The target is a DUF2059 domain-containing protein from Saezia sanguinis.

Target sequence: MKKWYRWILPLFVALLCLNVQAQTQTQTQTPSDASIRQLLQVSNAQGALANSQDMQKDMLTQLTQQLQVISPQLNNKQRAILDQMVNDLAALIGKYTSWERLEPVMLSIYQQVYTQEEVDALIAFYSSPTGQSVAQKIPQLTSLTTQVMQEQMMEMIPELQRIQSSAMQAMESAQ

Starting minibinder: MKSAKERLEEFIENSDGLSAKEFIKQGLEYAREYIEESKDSGNAFEIFRVFMKMIVKAALKVAEDLL

Predicted complex (target, then binder):
């Protein structure tokens, strides 16, 4: 009567051990190209690049237009040359920041940094409704962070100048 | 005393910490000062040359912001 359950317990332990072993075998695998491309797709990396390129091109165009408006000394030929130069600069930037050029670099970086398990977890997150919401907010977060950092640097400059002035005064007194 | 042209050119050269947006915003302020001081004696070729430098620097900052 007491011998029946002794055979059931080892079977439960064996089943638990099999599950643990299956879970640990994939943790060190290098991510595949396909999985990294999927991660880049669900995070909308290509769309974010294209939007950033359009915004930067618009800034260059607006700069050139404002310079022309404030400078009546420039004639129409000089204005046309500046317009052509902006178009050529925008095309050059677009060539060297193209998704075709950047994607292979990103694949190589992800393969050096992440495991397949980490890439799979990121895909799962960015595929979720919350992950999509986060991905769409990254440009706003980056812009606000950059603005705050620039404000901090501008506040720091006078203190740097005071340190430099104090060192110069000490140097002059040491002569 | 530095001229408005010298202040604009020094700004262009000493802007490494600025984003493209901030460079353009501040640079246009310096450019307005330069044009105001150049009303009576401005050399159109020099204005063109300085503006080219400013536009090229803005393009480099745009490229940096994308990368």
């Amino acid at each position: 009567m007491k011998k029946w359950y002794r055979w059931i317990l080892p079977l439960f332990v064996a089943l638990l051990c099999l599950n643990v072993q299956a879970q640990t075998q994939t943790q060190t695998q290098t991510p595949s190209d396909a999985s990294i491309r999927q991660l880049l797709q669900v995070s909308n990396a290509q769309g974010a690049l294209a939007n950033s390129q359009d915004m930067q091109k618009d800034m260059l165009t607006q700069l050139t237009q404002q310079l022309q408006v404030i400078s009546p000394q420039l004639n129409n030929k000089q204005r046309a040359i500046l317009d052509q130069m902006v178009n050529d600069l925008a095309a050059l930037i677009g060539k060297y920041t193209s998704w075709e050029r950047l994607e292979p670099v990103m694949l190589s970086i992800y393969q050096q940094v992440y495991t397949q398990e980490e890439v799979d977890a990121l895909i799962a997150f960015y595929s979720s409704p919350t992950g999509q919401s986060v991905a769409q907010k990254i440009p706003q977060l980056t812009s606000l962070t950059t603005q705050v950092m620039q404000e901090q640097m501008m506040e720091m400059i006078p203190e740097l100048q005071r340190i430099q002035s104090s060192a110069m005064q000490a140097m002059e007194s040491a002569q | 005393m530095k001229s408005a042209k010298e202040r604009l050119e020094e700004f262009i050269e000493n802007s490494d910490g600025l984003s493209a947006k901030e460079f353009i915003k501040q640079g246009l302020e310096y450019a307005r000062e330069y044009i105001e001081e150049s009303k009576d004696s401005g050399n159109a070729f020099e204005i063109f040359r300085v503006f080219m430098k400013m536009i090229v620097k803005a393009a480099l900052k745009v490229a940096e912001d994308l990368l």

All structures and binding outcomes here are computed predictions, not measurements.

Problem: The starting design is the first template. What does the edit L67V do at the binder's C-terminus?

Solution: It is predicted to bind far worse. The binder's Leu67 rests against the target's Thr97, and with valine the complex cannot be modelled reliably. The shorter side chain may give up a contact that this particular template relies on.

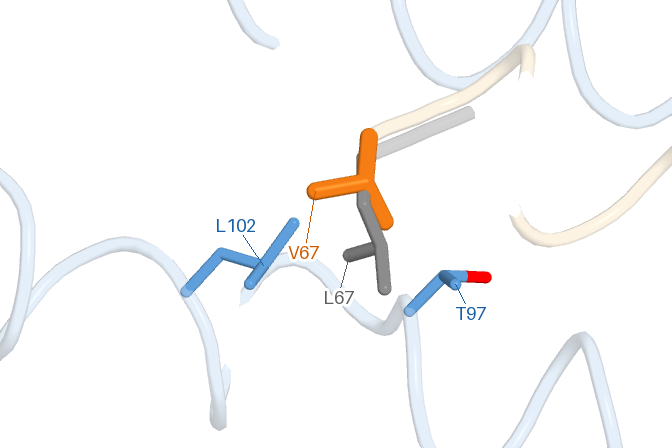
L67V, laid onto the template's pose near target Thr97 and Leu102, with the old side chain gray, the new one orange and target residues blue. Each close-up shows one of several predicted models, with close polar atoms joined by dashes; some don't hold up in repeat predictions, and the text doesn't count them.

Problem: How does I55L, in the binder's third helix, fare?

Solution: Predicted binding is about unchanged, so the template stays. Isoleucine meets target Thr64, Leu67 and Met85; leucine keeps Met85 and trades the others for Leu60, Val86 and Leu89. Binder Glu22 also picks up target Met154. This hydrophobic patch seems to accept either branching pattern.

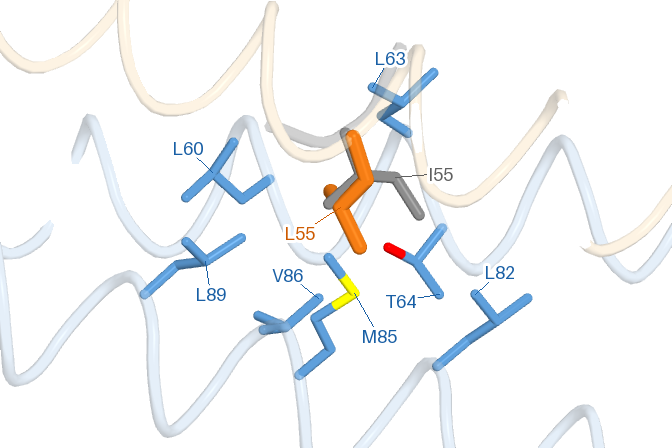
I55L among target Leu60, Thr64, Met85, Val86 and Leu89.

Problem: What follows from combining F51L, A58G and L67V?

Solution: The combination is predicted to be damaging, and its placement is uncertain. In the template, binder Phe51 lies against target Leu67, Ser71 and Leu74, while binder Ala58 grazes target Leu60 and Leu63. All three edits remove nonpolar bulk, and glycine can loosen a helix. L67V is harmful by itself here, so the other two cannot be judged.

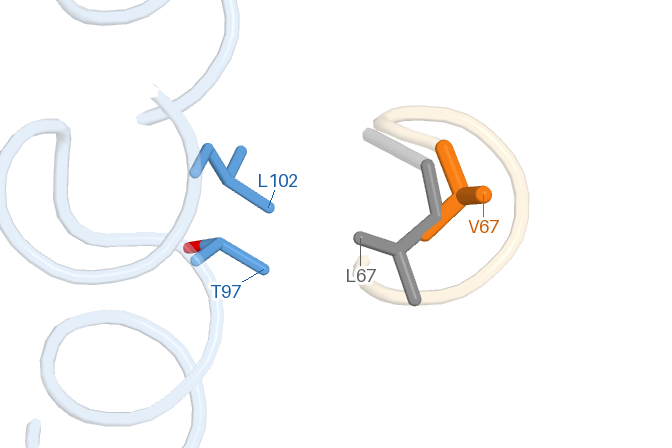
L67V, laid onto the template's pose beside target Thr97 and Leu102.

Problem: What is the effect of L28H in the second helix?

Solution: The variant is predicted to bind worse. Binder Leu28 nestles against target Leu63, Gln66 and Leu67, whereas the histidine variant finds no dependable fit. A flat, polar ring is probably a poor partner for those two leucines.

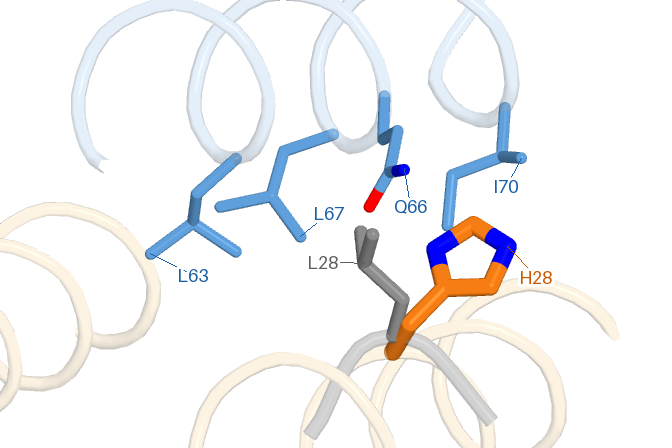
L28H near target Leu63, Gln66, Leu67 and Ile70.

Problem: One turn along that helix, how does R32M do?

Solution: This edit is predicted to be damaging. Binder Arg32 leans on target Ile70, and methionine leaves the docking in doubt. The contacts do not explain why, since methionine should suit an isoleucine; arginine's charge may help the binder's own helices.

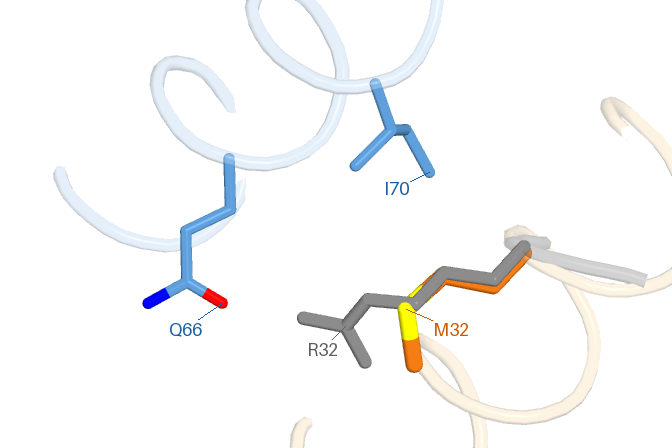
R32M beside target Gln66 and Ile70.

Problem: What happens with F48K in the third helix?

Solution: The binder is predicted to bind much worse, with no trustworthy arrangement on the target. Its Phe48 ring covers target Gln78, Ile81 and Leu82. Lysine likely fails to replace that broad nonpolar face, and burying its charge would be costly.

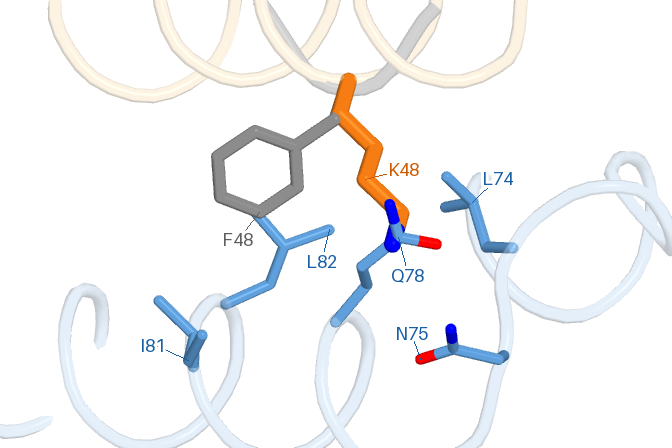
F48K, laid onto the template's pose near target Gln78, Ile81 and Leu82.

Problem: How do S19Y, A31W and M52G perform together?

Solution: Together they are predicted to bind worse, and the binding mode becomes unclear. In the template, the binder's loop residue Ser19 hydrogen-bonds to target Gln150, its Ala31 brushes target Leu67 and Ile70, and its Met52 touches target Met85. A lost hydrogen bond, a crowding tryptophan or a helix-weakening glycine could each be responsible.

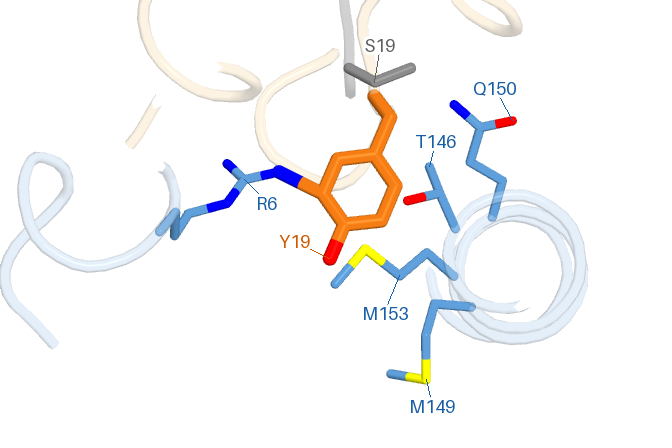
S19Y near target Thr146, Met149, Gln150 and Met153.

Problem: What does the charge reversal K21E do in the second helix?

Solution: It is predicted to be advantageous, and this variant becomes the template. Binder Lys21 lies along target Met59, which glutamate only skims. Reduced contact does not account for the gain. Perhaps lysine's charge is unwelcome here, or glutamate suits the positive end of the helix dipole.

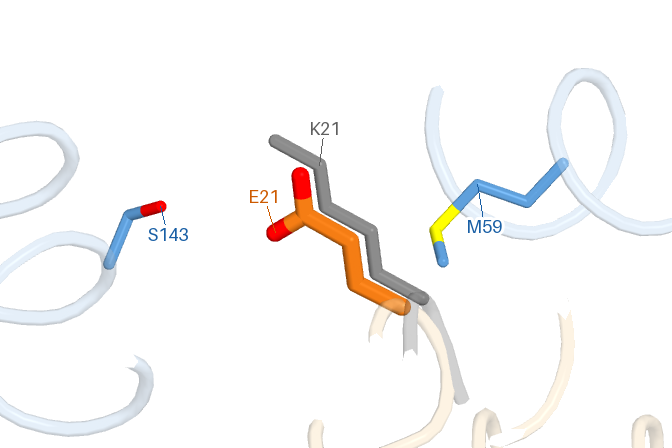
K21E near target Met59 and Ser143.

Problem: On this template, what comes of A44P, F48Q and L66P?

Solution: The trio is predicted to be severely damaging and yields no credible docking. Beforehand, binder Ala44 meets target Gln73, binder Phe48 covers target Leu74, Gln78, Ile81 and Leu82, and binder Leu66 touches target Ser52, Gln53, Gln56 and Thr97. Prolines constrain the backbone and glutamine removes an aromatic face, but their effects cannot be separated.

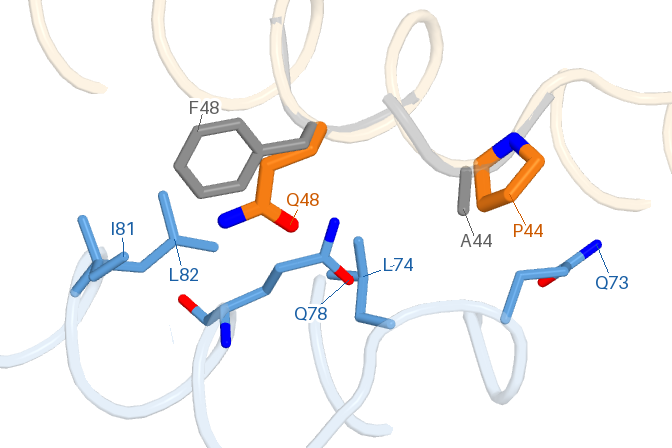
F48Q and A44P, laid onto the template's pose near target Gln73, Leu74, Gln78, Ile81 and Leu82.

Problem: Where do Q26E, F45D and V56Q lead?

Solution: The variant is predicted to bind worse, and in a different orientation. Binder residue 26 loses its contact with target Met154. Binder residue 45, formerly just reaching target Gln78, now hydrogen-bonds to Asn51 and touches Met55. Binder residue 56 leaves target Met85 for Met59 and a hydrogen bond to Gln66. The new polar contacts apparently do not repay the lost packing, though no single edit can be blamed.

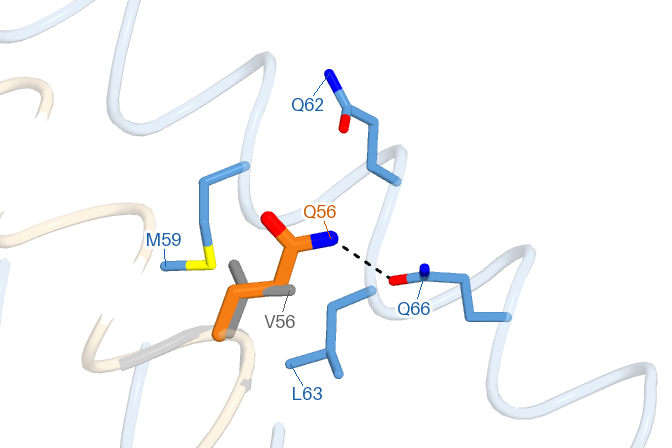
V56Q, with the old binder laid onto the new pose, near target Met59, Gln62, Leu63 and Gln66.

Problem: How does E21Y compare with the template?

Solution: Tyrosine is predicted to bind better and is carried forward. Where binder Glu21 hardly reaches target Met59, Tyr21 settles against target Gln150. Binder Glu22 also gains target Met153, and binder Leu66 gains target Leu49. The added packing could help, as could simply removing the charge.

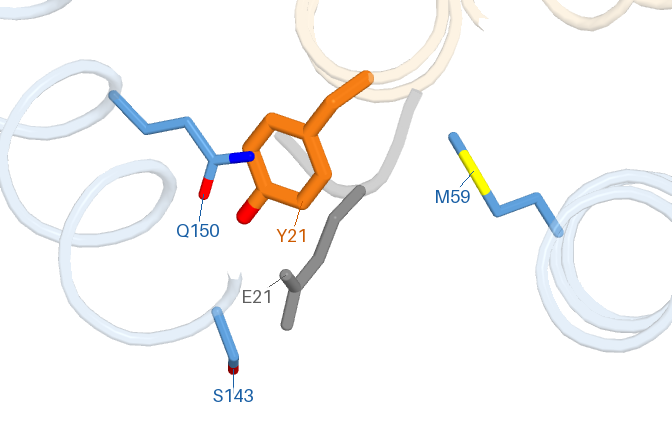
E21Y near target Met59, Ser143 and Gln150.

Problem: What difference does the hydroxyl added by F48Y make?

Solution: It is predicted to be damaging. The binder's ring still meets target Gln78, Ile81 and Leu82, but binder Leu66 loses target Leu49. As with lysine, a polar group may sit badly on this largely nonpolar patch, although the local contacts show no cause.

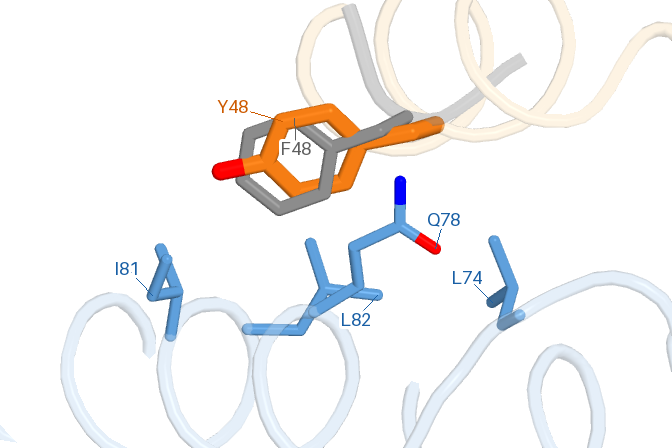
F48Y against target Leu74, Gln78, Ile81 and Leu82.

Problem: How does the binder respond to Y21N?

Solution: The edit is predicted to be tolerated, with no clear gain, so Tyr21 stays. Asparagine touches target Met59 in place of Gln150. Neither the ring nor its Gln150 contact seems essential, which points to neutrality as the useful property.

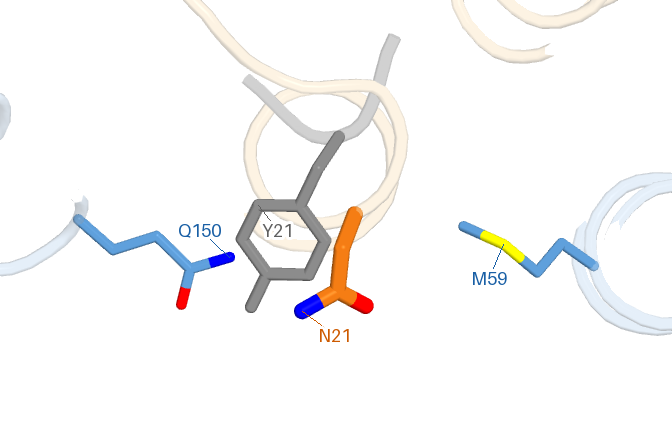
Y21N near target Met59 and Gln150.

Problem: What if Y21N comes with A58E and L67T?

Solution: This design is predicted to bind far worse, and its position on the target is unresolved. Y21N alone is tolerated, so suspicion falls on the others. Binder Ala58 sits close to target Leu60 and Leu63, an awkward setting for glutamate's charge. Binder Leu67 only brushes target Thr97 and Leu102, but threonine may contribute too.

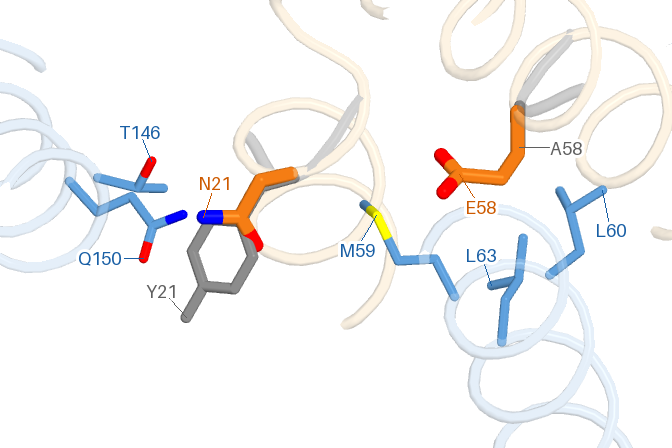
Y21N and A58E, laid onto the template's pose near target Met59, Leu60, Leu63 and Gln150.

Problem: What is the result of F45D, D65Y and L67V?

Solution: The set is predicted to be advantageous, and all three enter the template. Binder Asp45 hydrogen-bonds to target Gln78, which phenylalanine only grazed. Binder residue 65 skims target Gln56 before and after, Val67 makes no lasting contact, and Glu22 loses target Met153. The hydrogen bond is a plausible contributor, but no edit is isolated. L67V may cost less than in the first round because the binder's Leu67 is already only loosely engaged.

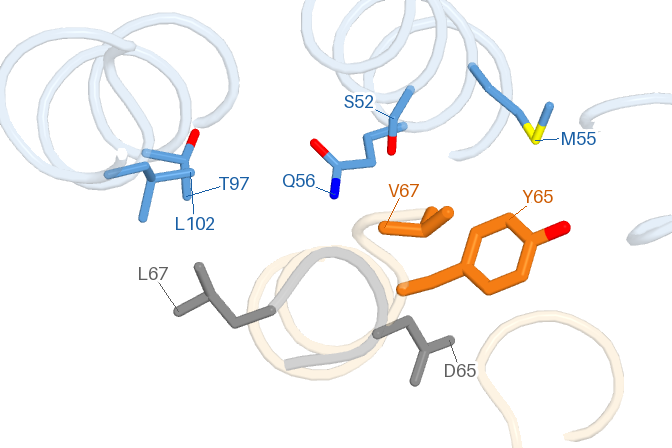
D65Y and L67V near target Ser52, Gln56, Thr97 and Leu102.

Problem: How does Y21L fare in this setting?

Solution: It is predicted to be neutral, and the template is kept. Binder Leu21 lightly touches target Met59 and Gln150, replacing tyrosine's firmer contact with Gln150. Binder Ser19 gains target Gln150 and binder Tyr65 gains target Thr146, without net benefit. Again an uncharged side chain seems sufficient.

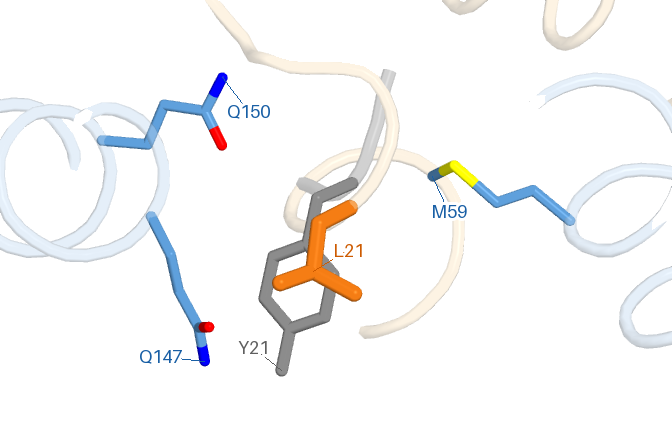
Y21L near target Met59, Gln147 and Gln150.

The best design carries K21Y, F45D, D65Y and L67V. It is predicted to bind far better than the start, with a confidently modelled interface.

Final sequence: MKSAKERLEEFIENSDGLSAYEFIKQGLEYAREYIEESKDSGNADEIFRVFMKMIVKAALKVAEYLV

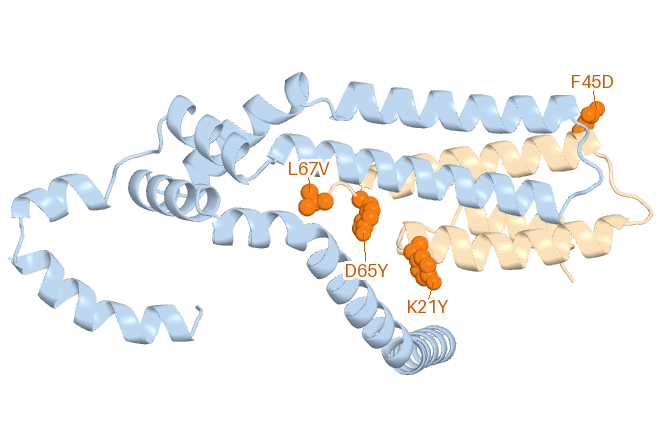
The whole final complex, with the target pale blue, the binder pale orange and side chains that differ from the start as orange spheres.

For this target, the predictions favor a nonpolar face built from the binder's second and third helices. Binder Ile24, Leu28, Phe51, Met52, Met54, Ile55, Ala59 and Val62 cover a surface that includes target Met59, Leu60, Leu63, Leu67, Leu74, Met85 and Leu89, though few of them are tested singly. Binder position 48 prefers phenylalanine against target Ile81 and Leu82, position 28 prefers leucine to histidine, and position 55 takes isoleucine or leucine. Binder Arg32, beside target Ile70, is worth keeping.

At the edges, the predictions favor an uncharged residue at binder position 21 and accommodate Asp45 hydrogen-bonding to target Gln78. The backbones of binder Val62 and Leu66 hydrogen-bond to target Gln56 and Ser52, while the effect of shortening binder residue 67 depends on context. They disfavor polar or charged groups at binder positions 28 and 48 and, less certainly because the edits come in groups, a charge at 58 and glycine or proline along the interface.